Student: The target is a DUF1488 domain-containing protein from Methylobacterium, possibly just one domain of it: MPLAHNRFDDPHIDRATSEHIRFSMTDGQRIVAGRVPIAALRARFDGSDADALALYGRCREAVEAAASRKFDRVGAPDAMVDLDTEDLAGDAA

The starting binder is an antibody Fv: VH: QVQLVQSGAEVKKPGSSVKVSCKASGGNFSSFISHWVRQAPGQGLEYLGYILLISDFVNYNEKFKGRVTITADKSTSTAYMELSSLRSEDTAVYYCARSAFGPGDDLIDYWGQGTMVTVSS VL: DVVMTQSPLSLPVTLGQPASISCRSSQSLVDSGGNTYLYWFQQRPGQSPRRLIYKVSNRDSGVPDRFSGSGSGTDFTLKISRVEAEDVGVYYCMQDLKKPFTFGQGTKLEIK

Computed backbone of the complex, before any changes:
Amino acid sequence: MPLAHNRFDDPHIDRATSEHIRFSMTDGQRIVAGRVPIAALRARFDGSDADALALYGRCREAVEAAASRKFDRVGAPDAMVDLDTEDLAGDAA
Amino acid sequence: QVQLVQSGAEVKKPGSSVKVSCKASGGNFSSFISHWVRQAPGQGLEYLGYILLISDFVNYNEKFKGRVTITADKSTSTAYMELSSLRSEDTAVYYCARSAFGPGDDLIDYWGQGTMVTVSS
Amino acid sequence: DVVMTQSPLSLPVTLGQPASISCRSSQSLVDSGGNTYLYWFQQRPGQSPRRLIYKVSNRDSGVPDRFSGSGSGTDFTLKISRVEAEDVGVYYCMQDLKKPFTFGQGTKLEIK
Repeated sequence: MPLAHNRFDDPHIDRATSEHIRFSMTDGQRIVAGRVPIAALRARFDGSDADALALYGRCREAVEAAASRKFDRVGAPDAMVDLDTEDLAGDAA
Repeated sequence: QVQLVQSGAEVKKPGSSVKVSCKASGGNFSSFISHWVRQAPGQGLEYLGYILLISDFVNYNEKFKGRVTITADKSTSTAYMELSSLRSEDTAVYYCARSAFGPGDDLIDYWGQGTMVTVSS
Repeated sequence: DVVMTQSPLSLPVTLGQPASISCRSSQSLVDSGGNTYLYWFQQRPGQSPRRLIYKVSNRDSGVPDRFSGSGSGTDFTLKISRVEAEDVGVYYCMQDLKKPFTFGQGTKLEIK
């Protein structure tokens, strides 16, 4: 099943790296972790805001769409959909 | 066939802390949302918070913020709820529960047997 | 907080007769996608709660079809078409759309 929004999700700064936003989605069978670099969000979505979580909130639909596309391609190795800048470079819409 | 087994009853003094465990058997532990609910004697149900086990994200009911800590240990399939600075009004049965995903539109919900916590001077 | 108000709080019923429990929320329980996050739980004497109904009207696995749920927006009903002895207990409505998640006060169903 494709990934969908997890309404219990609360995105946060990755404590291990400090450079990513952690989020979660669901495939209807389980909750799947996701991670996206803050720098990739700023570069792709023209976000120079001081607050990375506010930027993520504005970009959430695009990030979740990218996560769903990547999950469809490669699944979630180690229970993680690990996004990069190229993953966010999908449709301009 | 998820089973949730909670730790045993506790008697505590005011000002102390209690940590209740909830061990799951069956199912995929990391795919669940683990919930905590309490019930004071003769009273209704009160929601405490949840943990998304995959990310260790925790949402707390703000009424209890600062006193409740919810954690999990994937290696033992166990969730924990710790309540600090106990007061007599914290006397209640504490339940863990799990939301599990299944086929179709919605989730099957599972509950532990409850843990009685008595706070008395 | 979303306040969930149940009526009645005490419900004595003759075996084999219908029962109806009302639940009203202080805010709409419908999300932007049209899903309504209203649930019914049963707690038999001395037992843990058990979910009966999810998303207004869907029975959980193993729940008898004498239980039905209905309603929309802020006004919801649980019905038991023919009460049996095993139905004794407290019934709670619950919402999990708005944090903190909240329960109704409970309706104690007793056999008269």

Where do they meet?

Tutor: The structures are computed, and each change in binding reflects how a prediction model rates the interface, so nothing here is measured. Numbering runs sequentially along each chain.

One part of the site is a target loop containing Arg7, Phe8 and Asp10. Heavy-chain Ile33 and Tyr50 and light-chain Phe101 gather around Phe8, light-chain Tyr37 and Asp96 hold Arg7, and heavy-chain Phe57 rests against Asp10. The other part runs from target Gly28 into a strand bearing Ile31 and Ala33, and meets heavy-chain Ser31, Ile54 and Phe101. Each mutant is compared with the parent, meaning the best design so far.

Student: Would one expect the heavy-chain Phe57Tyr mutant to bind less well than the parent?

Tutor: No, comparable binding is expected. Either ring at this CDR-H2 position lies against target Asp10, and the added hydroxyl finds no partner. Heavy-chain Leu52 and Ser55 pick up contacts with target Asp9, without evident benefit. The parent stays.

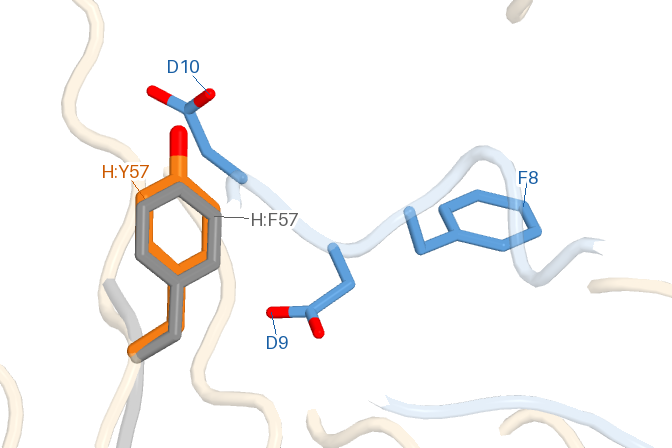
Heavy-chain Phe57Tyr, with the old side chain in gray, the new one in orange, and target Phe8, Asp9 and Asp10 in blue. In every panel, a dashed line is a polar contact in that particular model; the text goes by what most predictions agree on, which may be fewer bonds.

Student: Is heavy-chain Ser31Asn with light-chain Lys99Arg likely to hurt the interaction?

Tutor: No, the pair is predicted to help. In CDR-H1, Asn31 keeps serine's contact with target Arg30 and adds a hydrogen bond to the backbone of target Ile31. In CDR-L3, Lys99 only grazes target Phe8, whereas Arg99 hydrogen-bonds to its backbone and forms a salt bridge with target Asp10. Arginine's broad, charged tip can serve two partners at once. Either edit could account for the gain, and both enter the parent.

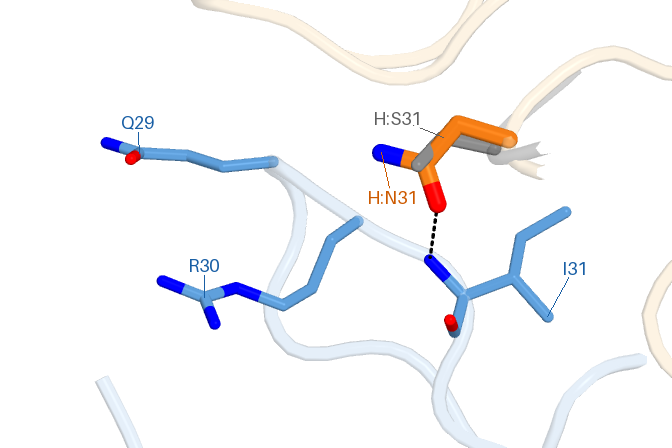
Heavy-chain Ser31Asn beside target Gln29, Arg30 and Ile31.

Student: Is the heavy-chain Asp105Gly mutant predicted to be worse at binding than this parent?

Tutor: No, it is predicted to be equivalent. This CDR-H3 aspartate only brushes target Gly28, and glycine makes no lasting contact, so there seems little to lose. The edit is not kept.

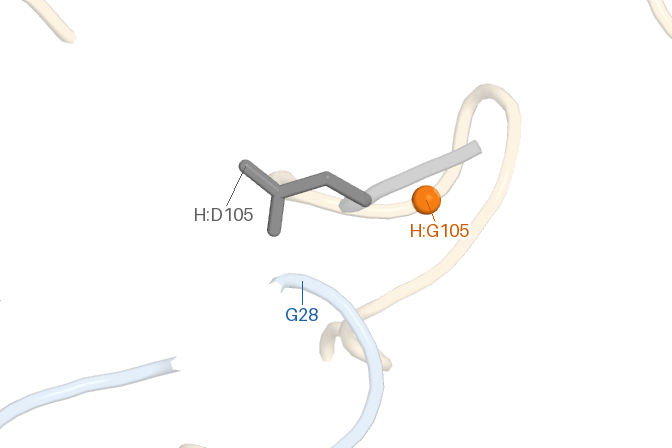
Heavy-chain Asp105Gly near target Gly28.

Student: Is heavy-chain Tyr50Ser with light-chain Arg99Lys expected to strengthen binding?

Tutor: No, predicted binding is far weaker. Heavy-chain Tyr50, in CDR-H2, presses against target Phe8 and hydrogen-bonds to its backbone, while the small serine does neither. Lysine gives up arginine's bond to that same backbone and its salt bridge with target Asp10. Heavy-chain Leu52, Ser55 and Phe57 also let go of target Asp9. Stripping support from this loop on both chains probably explains the size of the drop.

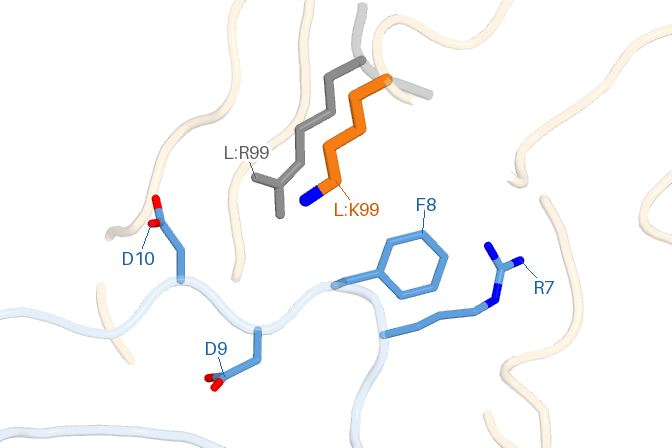
Light-chain Arg99Lys with target Arg7, Phe8, Asp9 and Asp10.

Student: Are light-chain Asp96Met and Arg99Tyr together expected to make the mutant bind less well?

Tutor: Yes, the predicted binding is weaker. In CDR-L3, Met96 keeps the backbone hydrogen bond to target Arg7 and touches target Phe8, but cannot form aspartate's salt bridge with Arg7. Tyrosine replaces none of arginine's bonds to target Phe8 and Asp10. Both edits remove a charge pairing, and this mutant cannot tell us which matters.

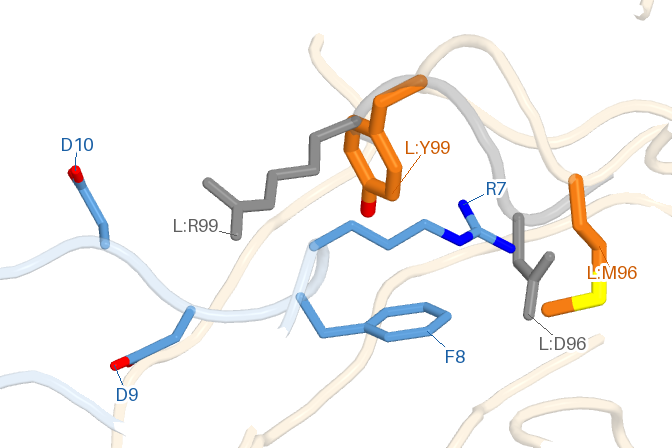
Light-chain Asp96Met and Arg99Tyr along the target stretch from Arg7 to Asp10.

Student: Could you tell me whether heavy-chain Asn31Glu with light-chain Arg99Asn is likely to hurt?

Tutor: Yes, the prediction is that it hurts. Glutamate merely skims target Arg30 and Ile31, and it lacks the amide hydrogen that asparagine can donate to a backbone. Light-chain Asn99, shorter than arginine and uncharged, loses hold of target Phe8 and Asp10. Either loss could contribute, and the parent stands.

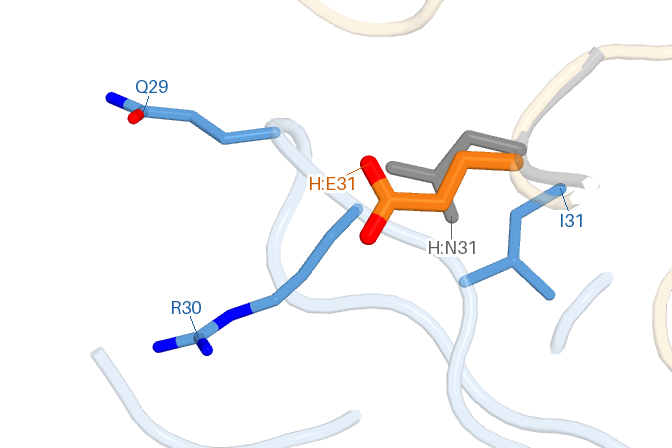
Heavy-chain Asn31Glu next to target Gln29, Arg30 and Ile31.

Student: Is the mutant with heavy-chain Leu52Tyr and Pro103Leu predicted to be a poorer binder than the parent?

Tutor: Yes, it is modelled as poorer. In CDR-H2, Leu52 touches target Asp9, and tyrosine also reaches target Ile31 and hydrogen-bonds to target Asn6. But heavy-chain Asn31 loses target Arg30 and Ile31, and heavy-chain Phe101 loses target Gln29. Position 103, in CDR-H3, hardly meets target Gly28 either way. The bulky ring may displace its neighbours, or removing proline may loosen CDR-H3.

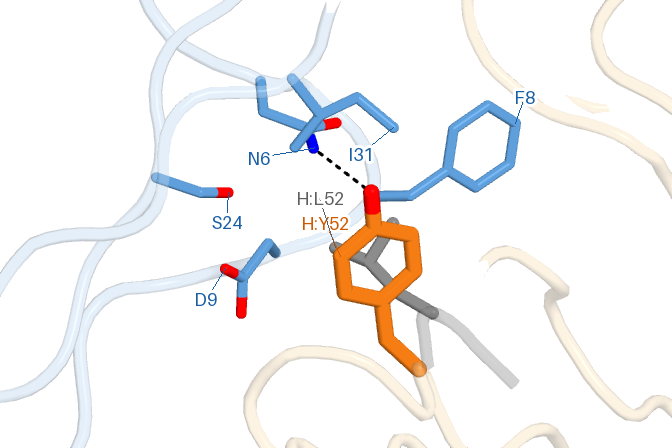
Heavy-chain Leu52Tyr among target Asn6, Phe8, Asp9, Ser24 and Ile31.

Student: Is heavy-chain Phe101Ala expected to strengthen binding?

Tutor: No, it is predicted to be neutral. The CDR-H3 ring lies across target Thr26, Gln29 and Ile31, while alanine reaches only Ile31. A backbone hydrogen bond between heavy-chain Gly102 and target Gly28 goes too. The contacts don't explain why this costs so little. The parent keeps phenylalanine.

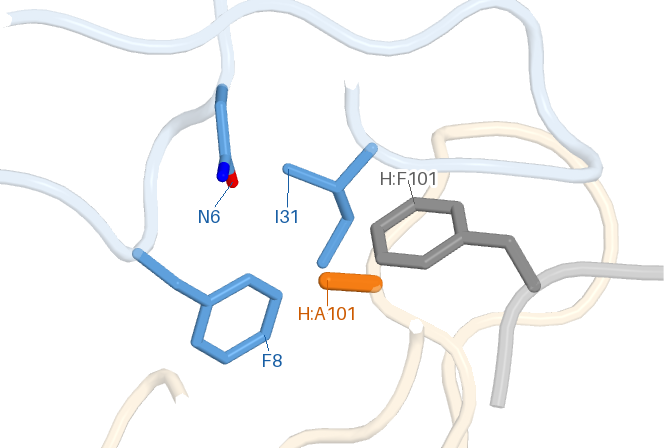
Heavy-chain Phe101Ala, with the old binder laid onto the new pose, near target Asn6, Phe8 and Ile31.

Student: Would one expect the heavy-chain Leu52Ile mutant to bind less well?

Tutor: No, one would expect better binding. Isoleucine keeps leucine's contact with target Asp9 and adds target Phe8 and Ile31, spanning both parts of the site. It is the same size as leucine but branches nearer the backbone, which seems to fit these hydrophobic neighbours better. Heavy-chain Ile33, Ile54 and Asp56 also gain contacts with target Ile31, Ala79 and His12, respectively. This mutant becomes the parent.

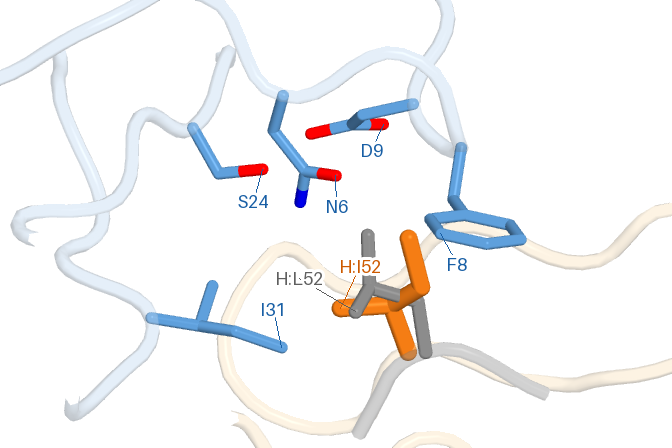
Heavy-chain Leu52Ile among target Asn6, Phe8, Asp9, Ser24 and Ile31.

Student: Is heavy-chain Ile54Tyr likely to harm the interaction?

Tutor: Yes, it is expected to. This CDR-H2 isoleucine nestles against target Ile31, Ala33 and Ala79, while its backbone hydrogen-bonds to target Arg22. Tyrosine retains only the Ala79 contact. Its long, rigid ring probably fits this small nonpolar patch poorly, and isoleucine stays.

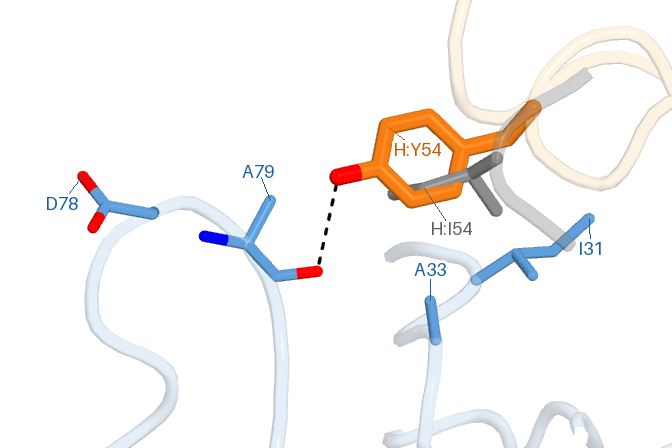
Heavy-chain Ile54Tyr with target Ile31, Ala33, Asp78 and Ala79.

Student: Is the mutant combining heavy-chain Asp56Asn and light-chain Tyr37Asp worse than the parent?

Tutor: Yes, its computed binding is worse. Asp56, in CDR-H2, makes backbone hydrogen bonds to target His12 and Arg15 and a salt bridge with Arg15. Neutral asparagine only grazes His12, and heavy-chain Ile54 loses its bond to target Arg22. In CDR-L1, Asp37 trades tyrosine's packing against target Arg7 for a salt bridge, and light-chain Asp31 forms another. The new pairings apparently fail to cover the losses, though neither edit can be blamed alone.

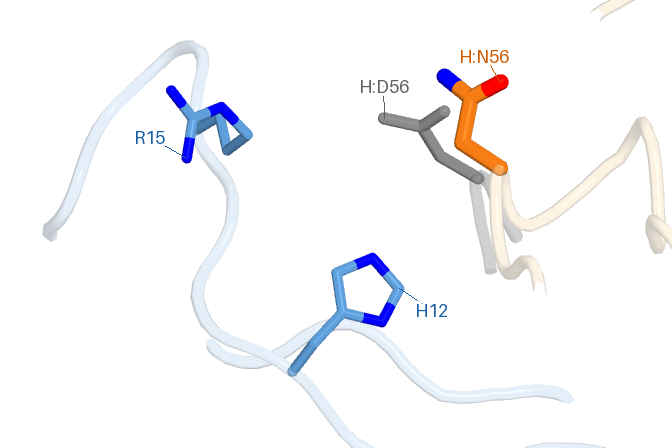
Heavy-chain Asp56Asn beside target His12 and Arg15.

Student: Is light-chain Asp96Arg expected to improve binding?

Tutor: No, the prediction is neutral, and the parent is unchanged. Arginine loses the salt bridge with target Arg7 and the contact with target Phe8, but the backbone hydrogen bond to Arg7 survives. Since even a charge reversal is tolerated, that salt bridge looks dispensable. This casts suspicion on light-chain Arg99Tyr in the earlier pair with Asp96Met, without proving it responsible.

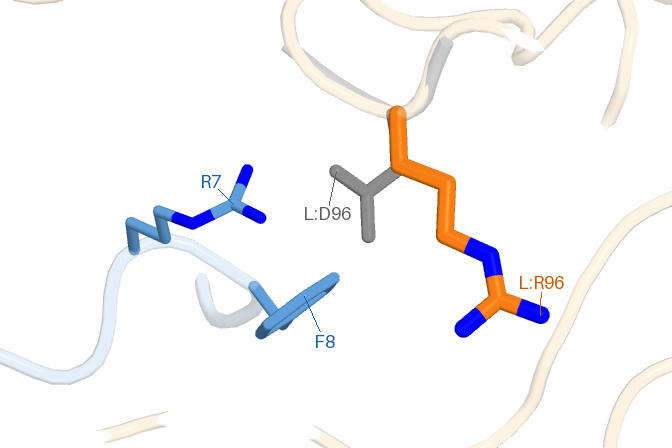
Light-chain Asp96Arg beside target Arg7 and Phe8.

Student: Would one expect the heavy-chain Leu107Ile mutant to bind less well?

Tutor: No, it is predicted to bind about as well. Neither side chain at this CDR-H3 position stays in contact with the target, so moving the branch point presumably has little to act on. Leucine remains.

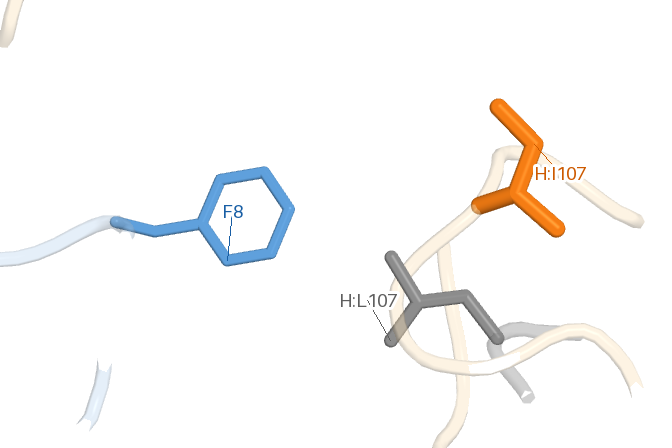
Heavy-chain Leu107Ile with target Phe8.

Student: Are heavy-chain Ile54Asn and Phe57Ser together likely to hurt?

Tutor: Yes, they are predicted to hurt. Asparagine keeps the backbone bond to target Arg22 but exchanges packing against target Ile31, Ala33 and Ala79 for a hydrogen bond to the Ile31 backbone. Serine likewise exchanges the ring's contacts with target Asp9 and Asp10 for a bond to the Asp10 backbone. Further hydrogen bonds appear nearby, while heavy-chain Ile52 and Ser55 lose target Asp9. Polar groups must shed water to pair up, so the new bonds may not repay the lost packing.

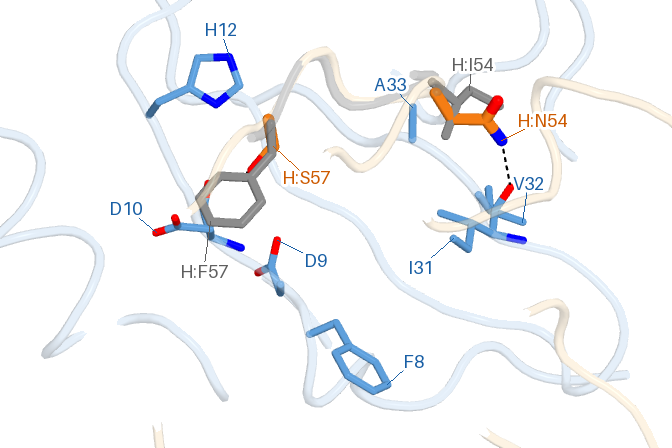
Heavy-chain Ile54Asn and Phe57Ser with target residues including Asp9, Asp10, Ile31 and Ala33.

Student: Is the heavy-chain Tyr50Met mutant predicted to be worse at binding?

Tutor: No, it is modelled as equivalent, so tyrosine stays. Methionine loses the hydrogen bond to the backbone of target Phe8 but still leans on that residue, which serine at this position does not. Nonpolar bulk therefore seems more useful here than the hydroxyl.

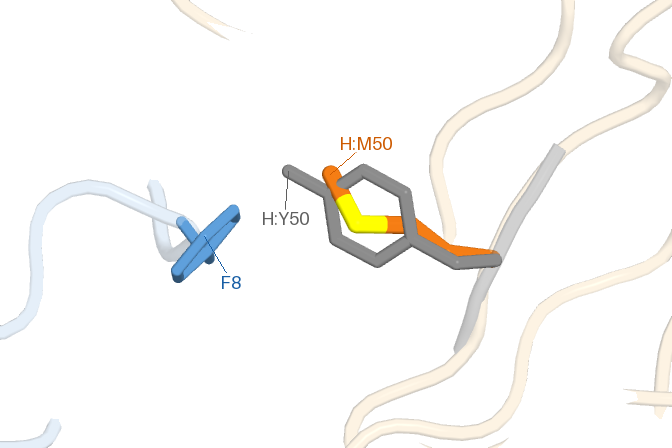
Heavy-chain Tyr50Met next to target Phe8.

Student: Is heavy-chain Leu53Pro expected to strengthen binding?

Tutor: Yes, stronger binding is predicted, and the edit joins the parent. Neither leucine nor proline makes a sustained target contact, but heavy-chain Phe57 now reaches target His12 and heavy-chain Phe101 reaches target Asn6. Proline restricts the backbone and may settle CDR-H2 into a suitable shape, although the contacts alone don't establish that.

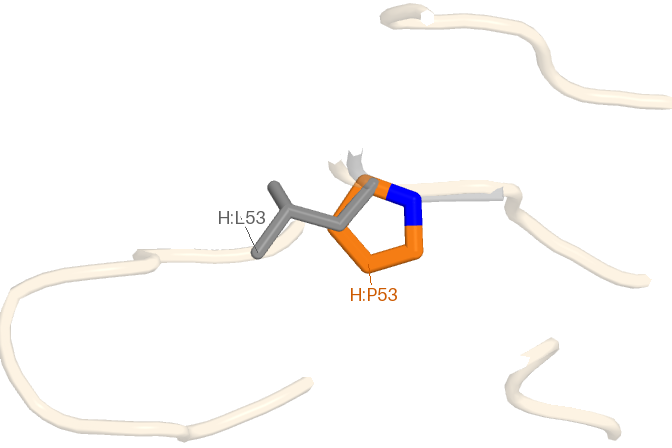
Heavy-chain Leu53Pro, with no target residue close enough to be drawn.

Student: Would one expect the mutant with heavy-chain Asp56Gln and Phe57His to bind less well than that parent?

Tutor: Yes, it is expected to bind far less well. Glutamine loses all of aspartate's bonds to target His12 and Arg15. Histidine leaves target Asp9, hydrogen-bonds to target Asp10 and His12, and touches target Arg22 and Phe23. Meanwhile heavy-chain Ile52 and Ser55 lose target Asp9, and heavy-chain Ile54 loses target Arg22. CDR-H2 appears to be seated differently. Both mutants lacking heavy-chain Asp56 fare worse, which suggests it matters, but each carries a second edit.

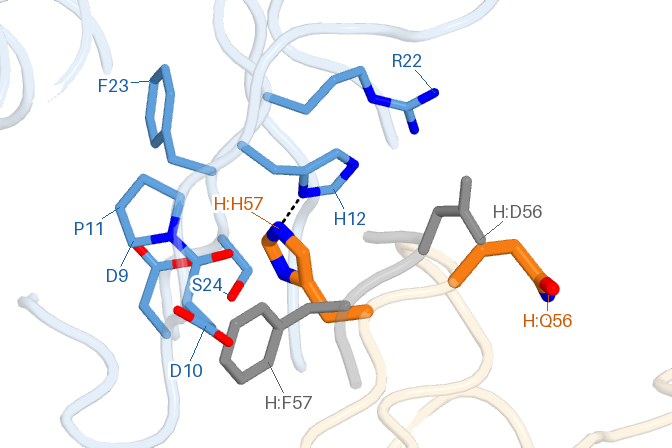
Heavy-chain Asp56Gln and Phe57His with target residues including Asp9, Asp10, His12, Arg22 and Phe23.

Student: Could you tell me whether heavy-chain Ile54Pro is likely to hurt?

Tutor: Yes, it weakens the modelled binding. Proline retains the backbone bond to target Arg22 and the contact with target Ile31, but no longer reaches target Ala79. Heavy-chain Asp56 also loses its bond to target His12, and heavy-chain Phe101 parts from target Asn6. Proline may be too short here, or may constrain the loop unhelpfully.

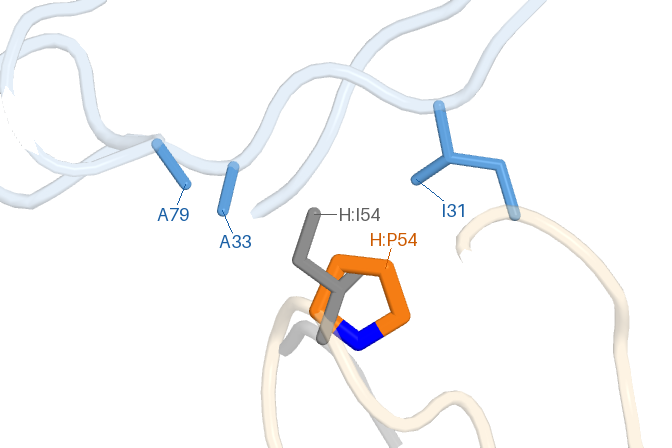
Heavy-chain Ile54Pro near target Ile31, Ala33 and Ala79.

Student: Which design ranks highest overall?

Tutor: The one carrying heavy-chain Ser31Asn, Leu52Ile and Leu53Pro with light-chain Lys99Arg. It is predicted to bind far better than the start, and its interface is modelled with confidence. Its sequence is: VH: QVQLVQSGAEVKKPGSSVKVSCKASGGNFSNFISHWVRQAPGQGLEYLGYIIPISDFVNYNEKFKGRVTITADKSTSTAYMELSSLRSEDTAVYYCARSAFGPGDDLIDYWGQGTMVTVSS VL: DVVMTQSPLSLPVTLGQPASISCRSSQSLVDSGGNTYLYWFQQRPGQSPRRLIYKVSNRDSGVPDRFSGSGSGTDFTLKISRVEAEDVGVYYCMQDLKRPFTFGQGTKLEIK

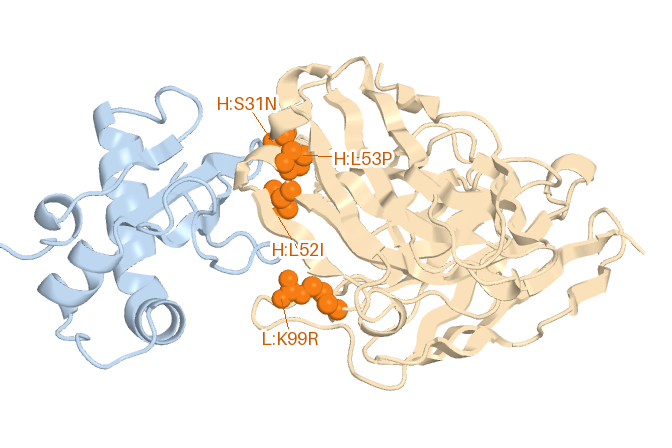
The whole final complex, with the target in pale blue, the binder in pale orange and the side chains that differ from the start as orange spheres.

Student: What does this target want from a binder?

Tutor: The predictions favor well-fitted hydrophobic cover over target Phe8 and Ile31. On the heavy chain, that means isoleucine at 52 and 54, tyrosine or methionine at 50, and proline at 53 as indirect support. Phenylalanine or tyrosine suits heavy-chain 57, against target Asp10.

Around that core they favor heavy-chain Asn31 for the backbone of target Ile31, heavy-chain Asp56 for target Arg15, and light-chain Arg99 for target Asp10, though the evidence for these comes from paired edits. Heavy-chain 101, 105 and 107 and light-chain 96 each tolerate the one edit made there alone.

They argue against tyrosine or proline at heavy-chain 54 and, less certainly, against serine at heavy-chain 50, a large ring at heavy-chain 52, removing the charges that face target Asp10 and Arg15, or trading CDR-H2 packing for small polar side chains.